Researcher: The target is a bacterial DNA repair protein, or possibly one domain of it, and the binder is a nanobody.

Target sequence: MINTMNIDGHQAVTVFDSELDLFRGEFIGLNGGADFYAGDVKGLRHEGAISLQVFLKTCAAKGIEPRKNFSGKTP

Starting nanobody: QVQLQESGGGLVQAGGSLRLSCAASGNTIGLVLMGWYRQAPGKERELVASIDFYGSTNYADSVKGRFTISRDNAKNTVYLQMNSLKPEDTAVYYCAASSVIYSGPLFDDYFGGAYWGQGTQVTVSS

How does the starting design sit?

Modeller: Every structure here is predicted, and each mutation's effect is judged from a computed rating of the interface, with nothing measured. Numbering runs sequentially along each chain, without an antibody scheme.

CDR3 makes most contacts. Its S99, I101 and S103 form backbone hydrogen bonds with target Y37, D35 and G33. Binder V100, Y102 and F107 lie against the target helix carrying S51, V54, F55 and T58, and binder D108 forms a salt bridge with target K62. In CDR1, V32 rests on target Y37, while CDR2's F53 and Y54 meet target L20.

Researcher: What does L106I do? This CDR3 leucine touches target I64, and its backbone hydrogen-bonds to target K62.

Modeller: The variant is level with the start by the score and is not kept. Isoleucine retains both contacts and adds target F55, apparently an even exchange of similar hydrophobic side chains.

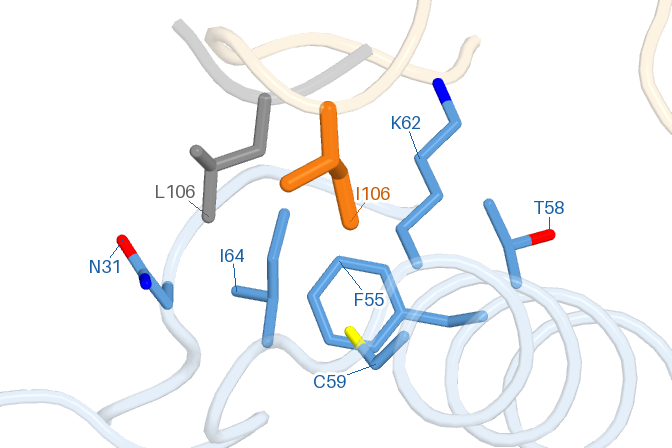
L106I near target F55, K62 and I64, with the old side chain gray, the new one orange and target residues blue. Dashes in these pictures mark polar contacts in a single prediction; the discussion ignores those that don't recur across predictions.

Researcher: And I29V with Y102R? In CDR1, I29 grazes target L22 and G39. Y102 lies on target A34, S51, V54 and F55, and hydrogen-bonds to the S51 backbone.

Modeller: That is a poorer predicted binder, with no reliable pose. Putting a charge on a largely nonpolar patch is a plausible cause, though the two mutations cannot be separated here.

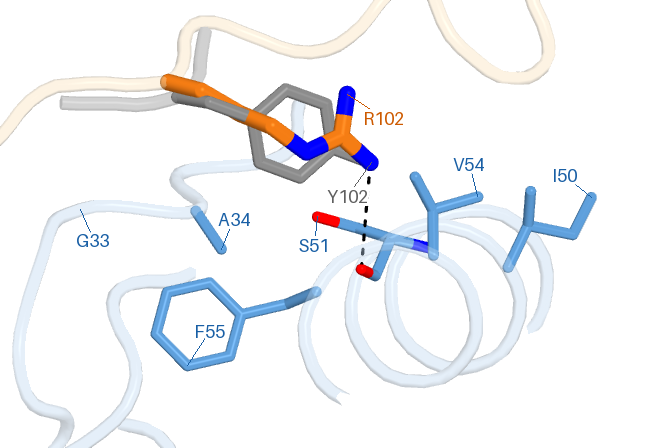
Y102R beside target A34, S51, V54 and F55.

Researcher: What about V32L and Y54L? Binder V32 sits on target Y37, and binder Y54 touches target L20 and hydrogen-bonds to D17.

Modeller: The predicted loss is large, and the complex cannot be placed with confidence. Leucine lacks tyrosine's hydroxyl and branches differently from valine, so either change could matter.

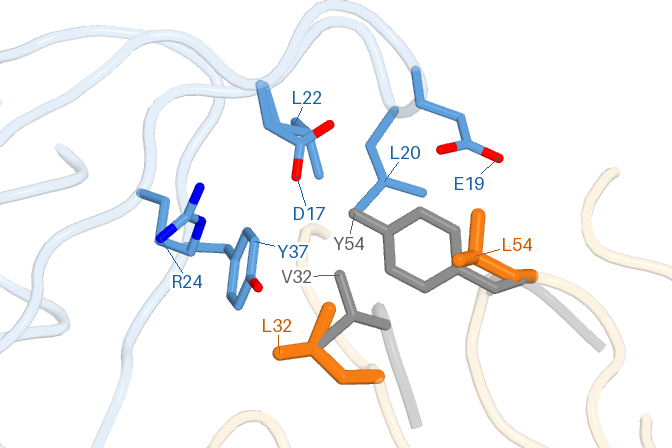
Y54L and V32L with target D17, L20 and Y37.

Researcher: Suppose G30Q is paired with Y102L. CDR1's G30 just brushes target L22 and Y37, and Y102 has its usual patch around target V54.

Modeller: The pair is inferior by the score, and its pose is uncertain. Leucine may be a weak substitute for a flat ring, or glutamine may not fit where glycine does.

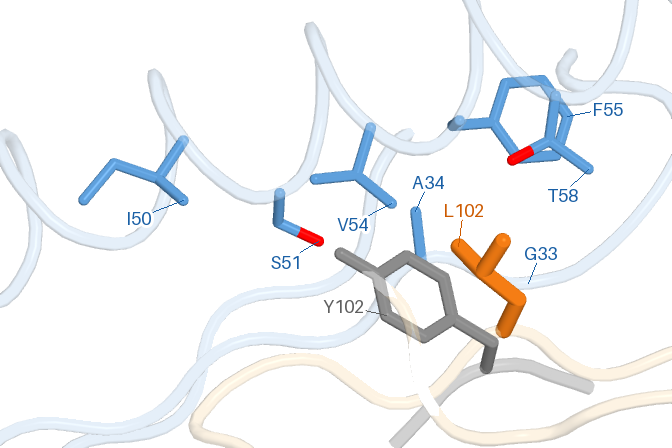
Y102L near target A34, S51, V54 and F55.

Researcher: How about V100I and G112A, both in CDR3? V100 contacts target A34, F36 and S51, while G112 hardly reaches target V54.

Modeller: This is a predicted gain, and it becomes the current lead. I100 keeps target F36 and S51, trading A34 for I50, and A112 still only skims target V54. Binder S99 now rests against target E47 without its hydrogen bond, and binder Y102 leaves target S51. Isoleucine may fill the space between strand and helix better, or alanine may steady the loop.

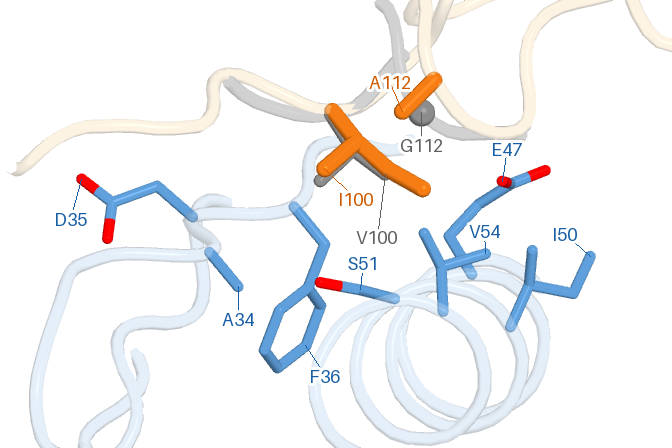
V100I and G112A with target F36, I50, S51 and V54.

Researcher: Then S99I with L106V? S99 pairs with the target Y37 backbone and touches E47. L106 meets target F55, I64 and K62.

Modeller: Far inferior to the current lead by the score, with no trustworthy pose. Isoleucine could be too bulky and nonpolar beside the target's glutamate, but valine's share of the loss is unknown.

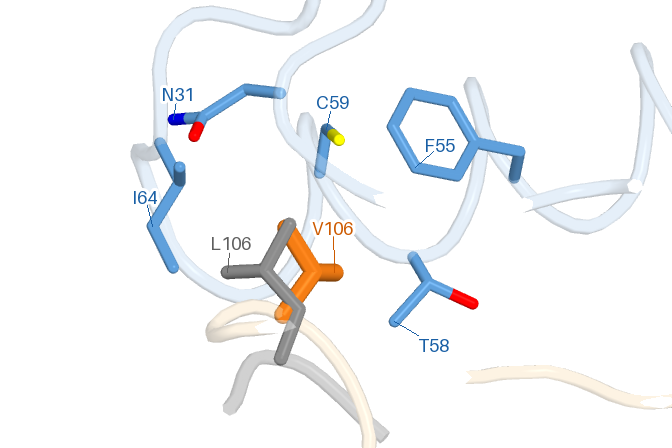
L106V near target F55, T58 and I64.

Researcher: What happens with G30R alone? The glycine lies at the fringe of target L22, Y37 and A38.

Modeller: It is a much poorer predicted binder, and no dependable pose emerges. The position probably lacks room for a long side chain, or needs a backbone shape that glycine adopts easily. That could also contribute to the G30Q variant's result.

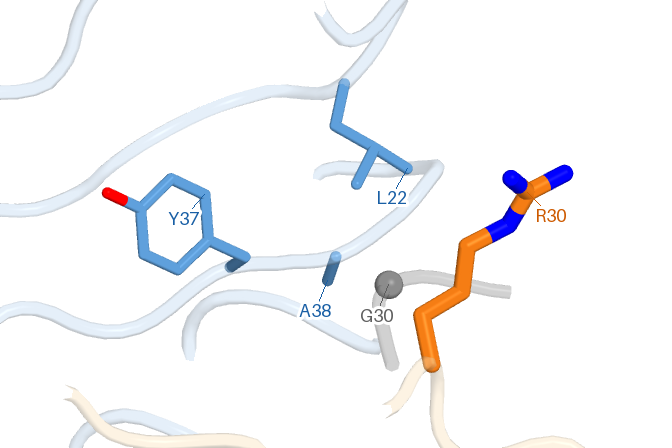
G30R beside target L22, Y37 and A38.

Researcher: Now Y102F and L106N. Y102 covers target A34 and V54, and L106 touches target F55 and I64, with its backbone bond to K62.

Modeller: The prediction is essentially unchanged, so the lead stays. F102 holds both contacts and adds target F55, while N106 retains only target I64. Unless the effects cancel, the ring at 102 seems to matter more than its hydroxyl.

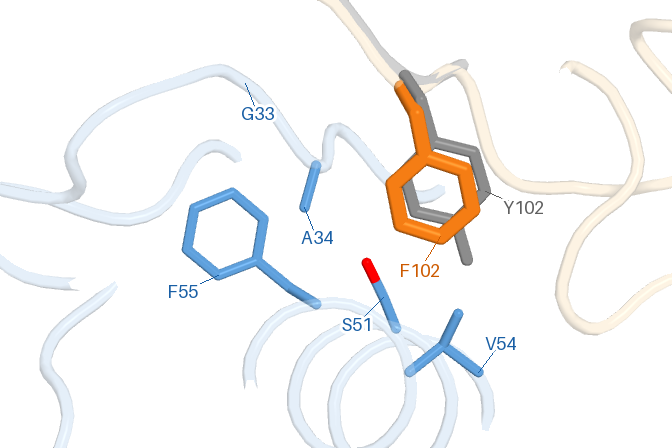
Y102F with target A34, V54 and F55.

Researcher: And I29A? The isoleucine makes only glancing contact with target L22, A38 and G39.

Modeller: It is a better predicted binder and takes over as the current lead. Alanine still grazes target L22 and G39, and binder I100 regains target A34. The nanobody may settle a little differently, but these contacts offer no clear explanation.

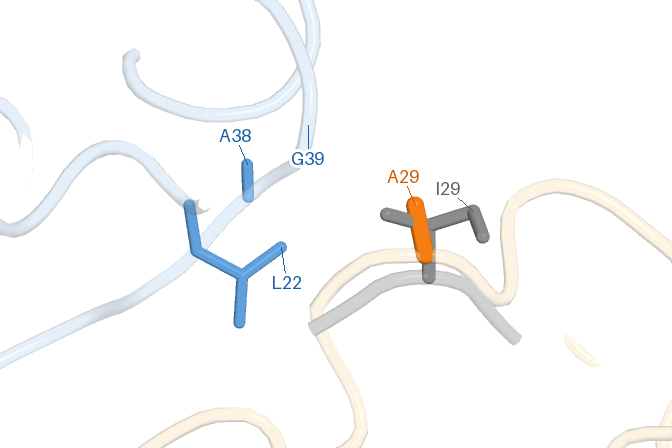
I29A near target L22, A38 and G39.

Researcher: What of I101T with Y115R, in CDR3? I101 pairs with the target D35 backbone and leans on Y37. Y115 hydrogen-bonds to target E47.

Modeller: Together they give a predicted loss. T101 keeps the backbone bond but leaves target Y37, and R115 finds no lasting partner despite the nearby glutamate. Binder Y102 gains a bond to the target S51 backbone, while I100 loses target A34. Either lost side-chain contact, at 101 or 115, could be responsible.

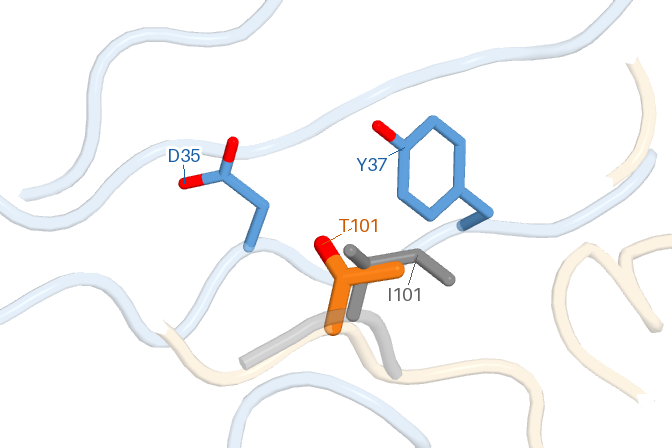
I101T beside target D35 and Y37.

Researcher: How does F107Y fare? The phenylalanine rests on target F55 and T58.

Modeller: It is superior by the score, making it the current lead. Y107 hydrogen-bonds to the target G33 backbone and lies on V54 and F55. Binder A112 closes onto target V54, and Y115 engages target H46 and E47, although S103 loses its bond to target G33 and L106 leaves target I64. The hydroxyl likely adds a polar anchor while the ring goes on covering the helix.

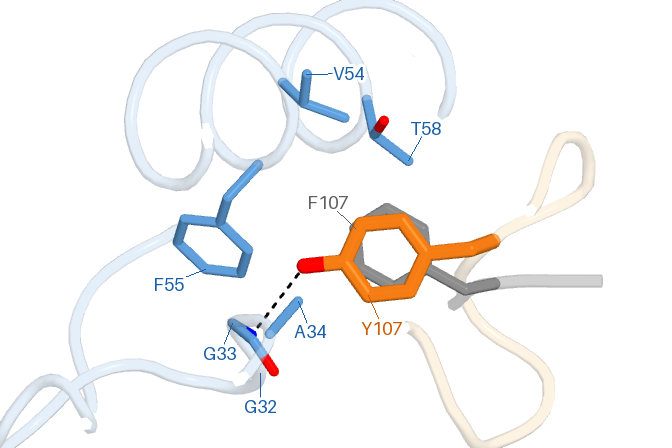
F107Y with target G33, V54, F55 and T58.

Researcher: And G113F? This CDR3 glycine is only just in reach of target I50 and V54.

Modeller: A large predicted loss follows. The phenylalanine makes no stable contact, binder A112 comes off target V54, and Y115 gives up its H46 bond and E47 packing on the target. A bulky residue here probably distorts this stretch of the loop.

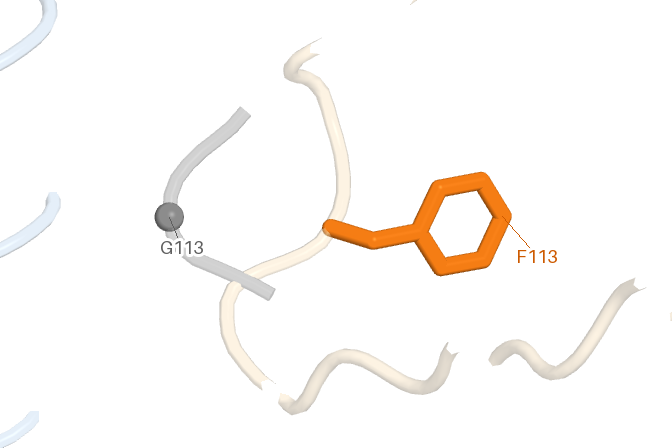
G113F, with the old binder laid onto the new pose and no target residue close enough to draw.

Researcher: What about G104S with L106I? In CDR3, G104 has no regular partner, and L106 touches target F55 and T58 and bonds through its backbone to K62.

Modeller: The variant is a better predicted binder and is carried forward as the current lead. S104 meets target G32. I106 keeps the leucine's contacts and adds target G32 and I64, while binder Y107 picks up target T58. The loop seems to fit more snugly. L106I alone was neutral earlier, but in a different background, so neither mutation can take sole credit.

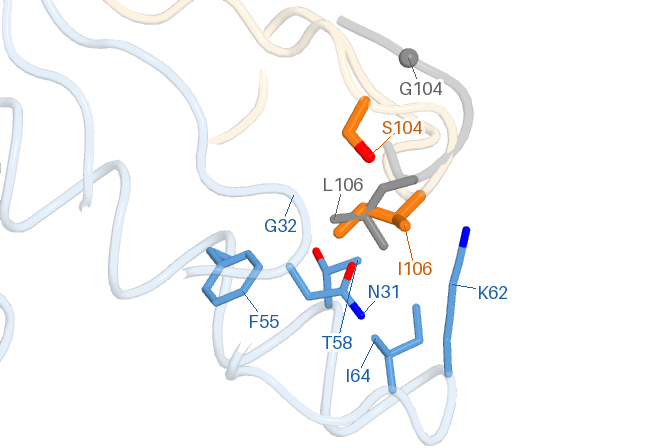
L106I and G104S with target G32, F55, T58 and I64.

Researcher: Does A112F change anything? The alanine sits against target V54.

Modeller: It is inferior by the score. F112 still touches target V54 and binder I100 gains target A34, but the binder's Q1, Y107 and Y115 lose packing against target H46, G32 and E47, respectively. The large ring may nudge its neighbours out of place.

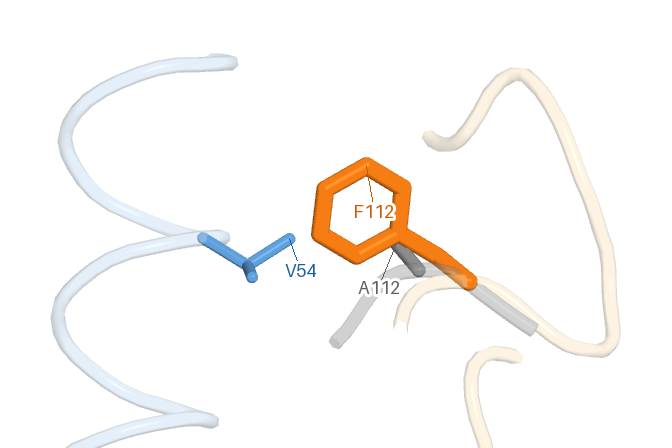
A112F beside target V54.

Researcher: And A29H, where alanine skims target L22 and G39?

Modeller: There is neither a predicted gain nor a loss, and alanine stays. Histidine contacts both residues more fully and hydrogen-bonds to the target D21 backbone. Added contacts at this edge seem to count for little, and small size alone cannot explain the I29A result.

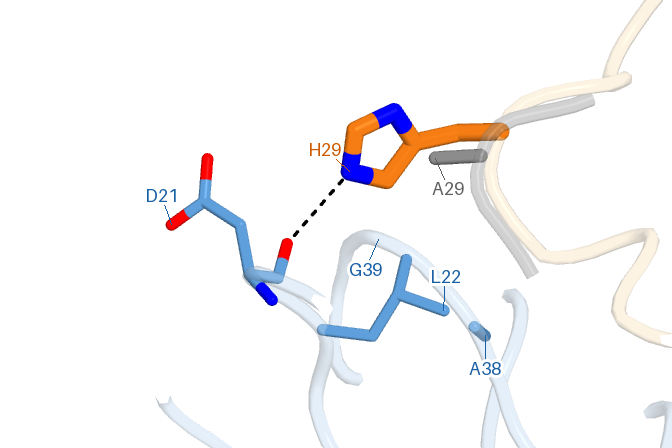
A29H near target D21, L22 and G39.

Researcher: Consider G30L with V32K. Binder G30 lightly borders target L22 and Y37 through G39, and binder V32 rests on target Y37.

Modeller: This is a far poorer predicted binder, without a credible pose. Every replacement of G30 so far accompanies a loss, consistent with a need for glycine, though lysine may also be a poor substitute for valine against the target's ring.

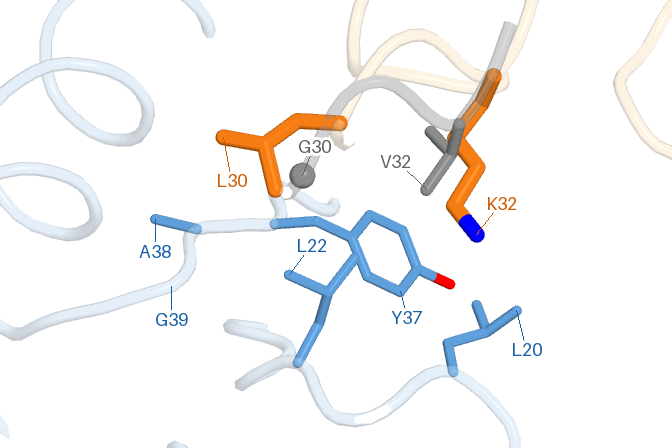
G30L and V32K with target L22, Y37 and A38.

Researcher: What do F53I and S103T do? Neither original residue holds a consistent contact in the current lead.

Modeller: They roughly tie with it by the score and are not adopted. I53 reaches target L20, and T103 hydrogen-bonds to the target G33 backbone. Binder Y107, however, loses target A34 and G32, including the backbone bond it has with G32 in the lead. The changes may offset each other.

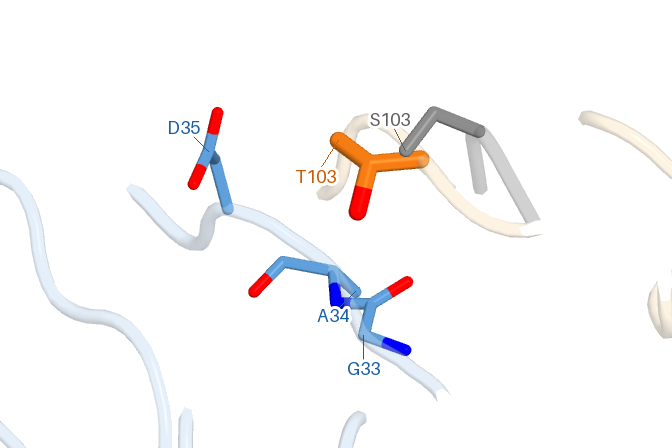
S103T beside target G33, A34 and D35.

Researcher: And Y102R by itself? The tyrosine covers target A34 and V54.

Modeller: The predicted loss is severe. Arginine still touches both, and binder Y107 stops packing against target G32. So modest a shift hardly explains the drop. Since the phenylalanine variant held level and the leucine variant fell, I infer that this patch prefers an aromatic ring and tolerates charge badly.

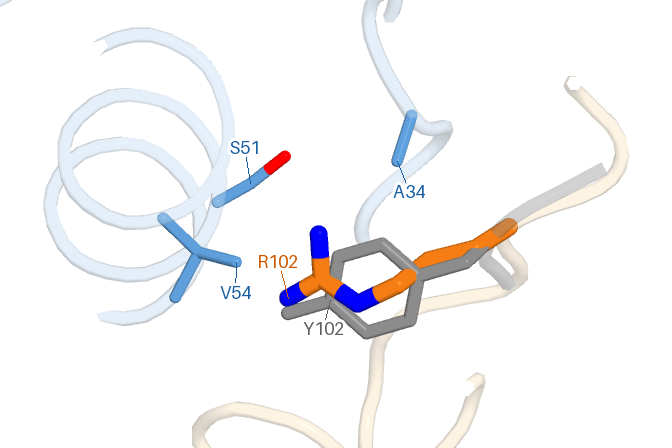
Y102R with target A34, S51 and V54.

Researcher: How about Y54R with S103T? Both binder positions lack steady contacts in the current lead.

Modeller: It is about as good a predicted binder, so the lead stands. R54 stays unengaged. T103 again bonds to the target G33 backbone as binder Y107 lets go of target G32, and binder Q1 leaves target H46. Positions 103 and 107 may compete for the same target loop.

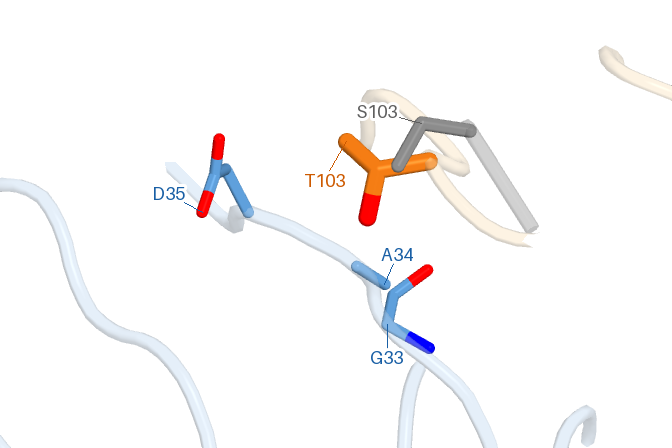
S103T near target G33, A34 and D35.

Researcher: Which design is best overall?

Modeller: The one carrying I29A, V100I, G104S, L106I, F107Y and G112A. It is a far better predicted binder than the start, with a confidently modelled interface.

Final nanobody: QVQLQESGGGLVQAGGSLRLSCAASGNTAGLVLMGWYRQAPGKERELVASIDFYGSTNYADSVKGRFTISRDNAKNTVYLQMNSLKPEDTAVYYCAASSIIYSSPIYDDYFAGAYWGQGTQVTVSS

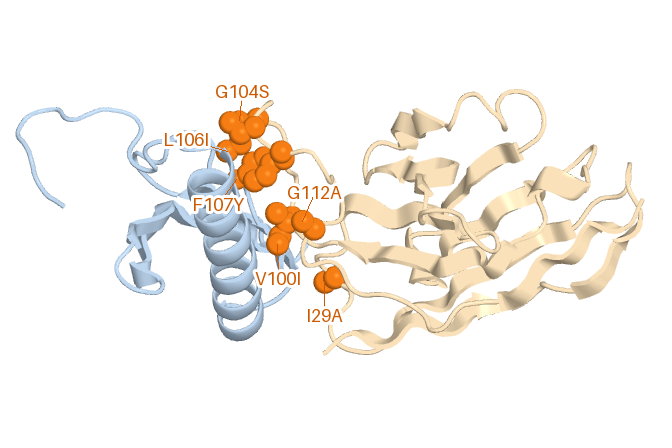
The whole final complex, with the target pale blue, the binder pale orange and side chains that differ from the start as orange spheres.

Researcher: So what does this target want from a binder?

Modeller: The predictions favor a CDR3 that pairs with the target's strand and covers the adjacent helix. Binder positions 99 and 101 supply backbone bonds to target Y37 and D35. The best design places isoleucine at 100 against target F36 and I50, an aromatic ring at 102 over target A34 and V54, and tyrosine at 107, spanning the helix and bonding to the target G32 backbone. Binder S104 and I106 add packing around target G32, while D108 pairs with target K62, Y115 with target E47 and V32 with target Y37.

The predictions also favor glycine at binder 30 and 113, and alanine at 29 and 112. They argue against charge at 102 and bulk at 30, 112 or 113. Changes at 32, 99, 101 and 115 warrant caution, though they appear only in paired mutations. A new contact offers little predicted benefit when it displaces an existing one.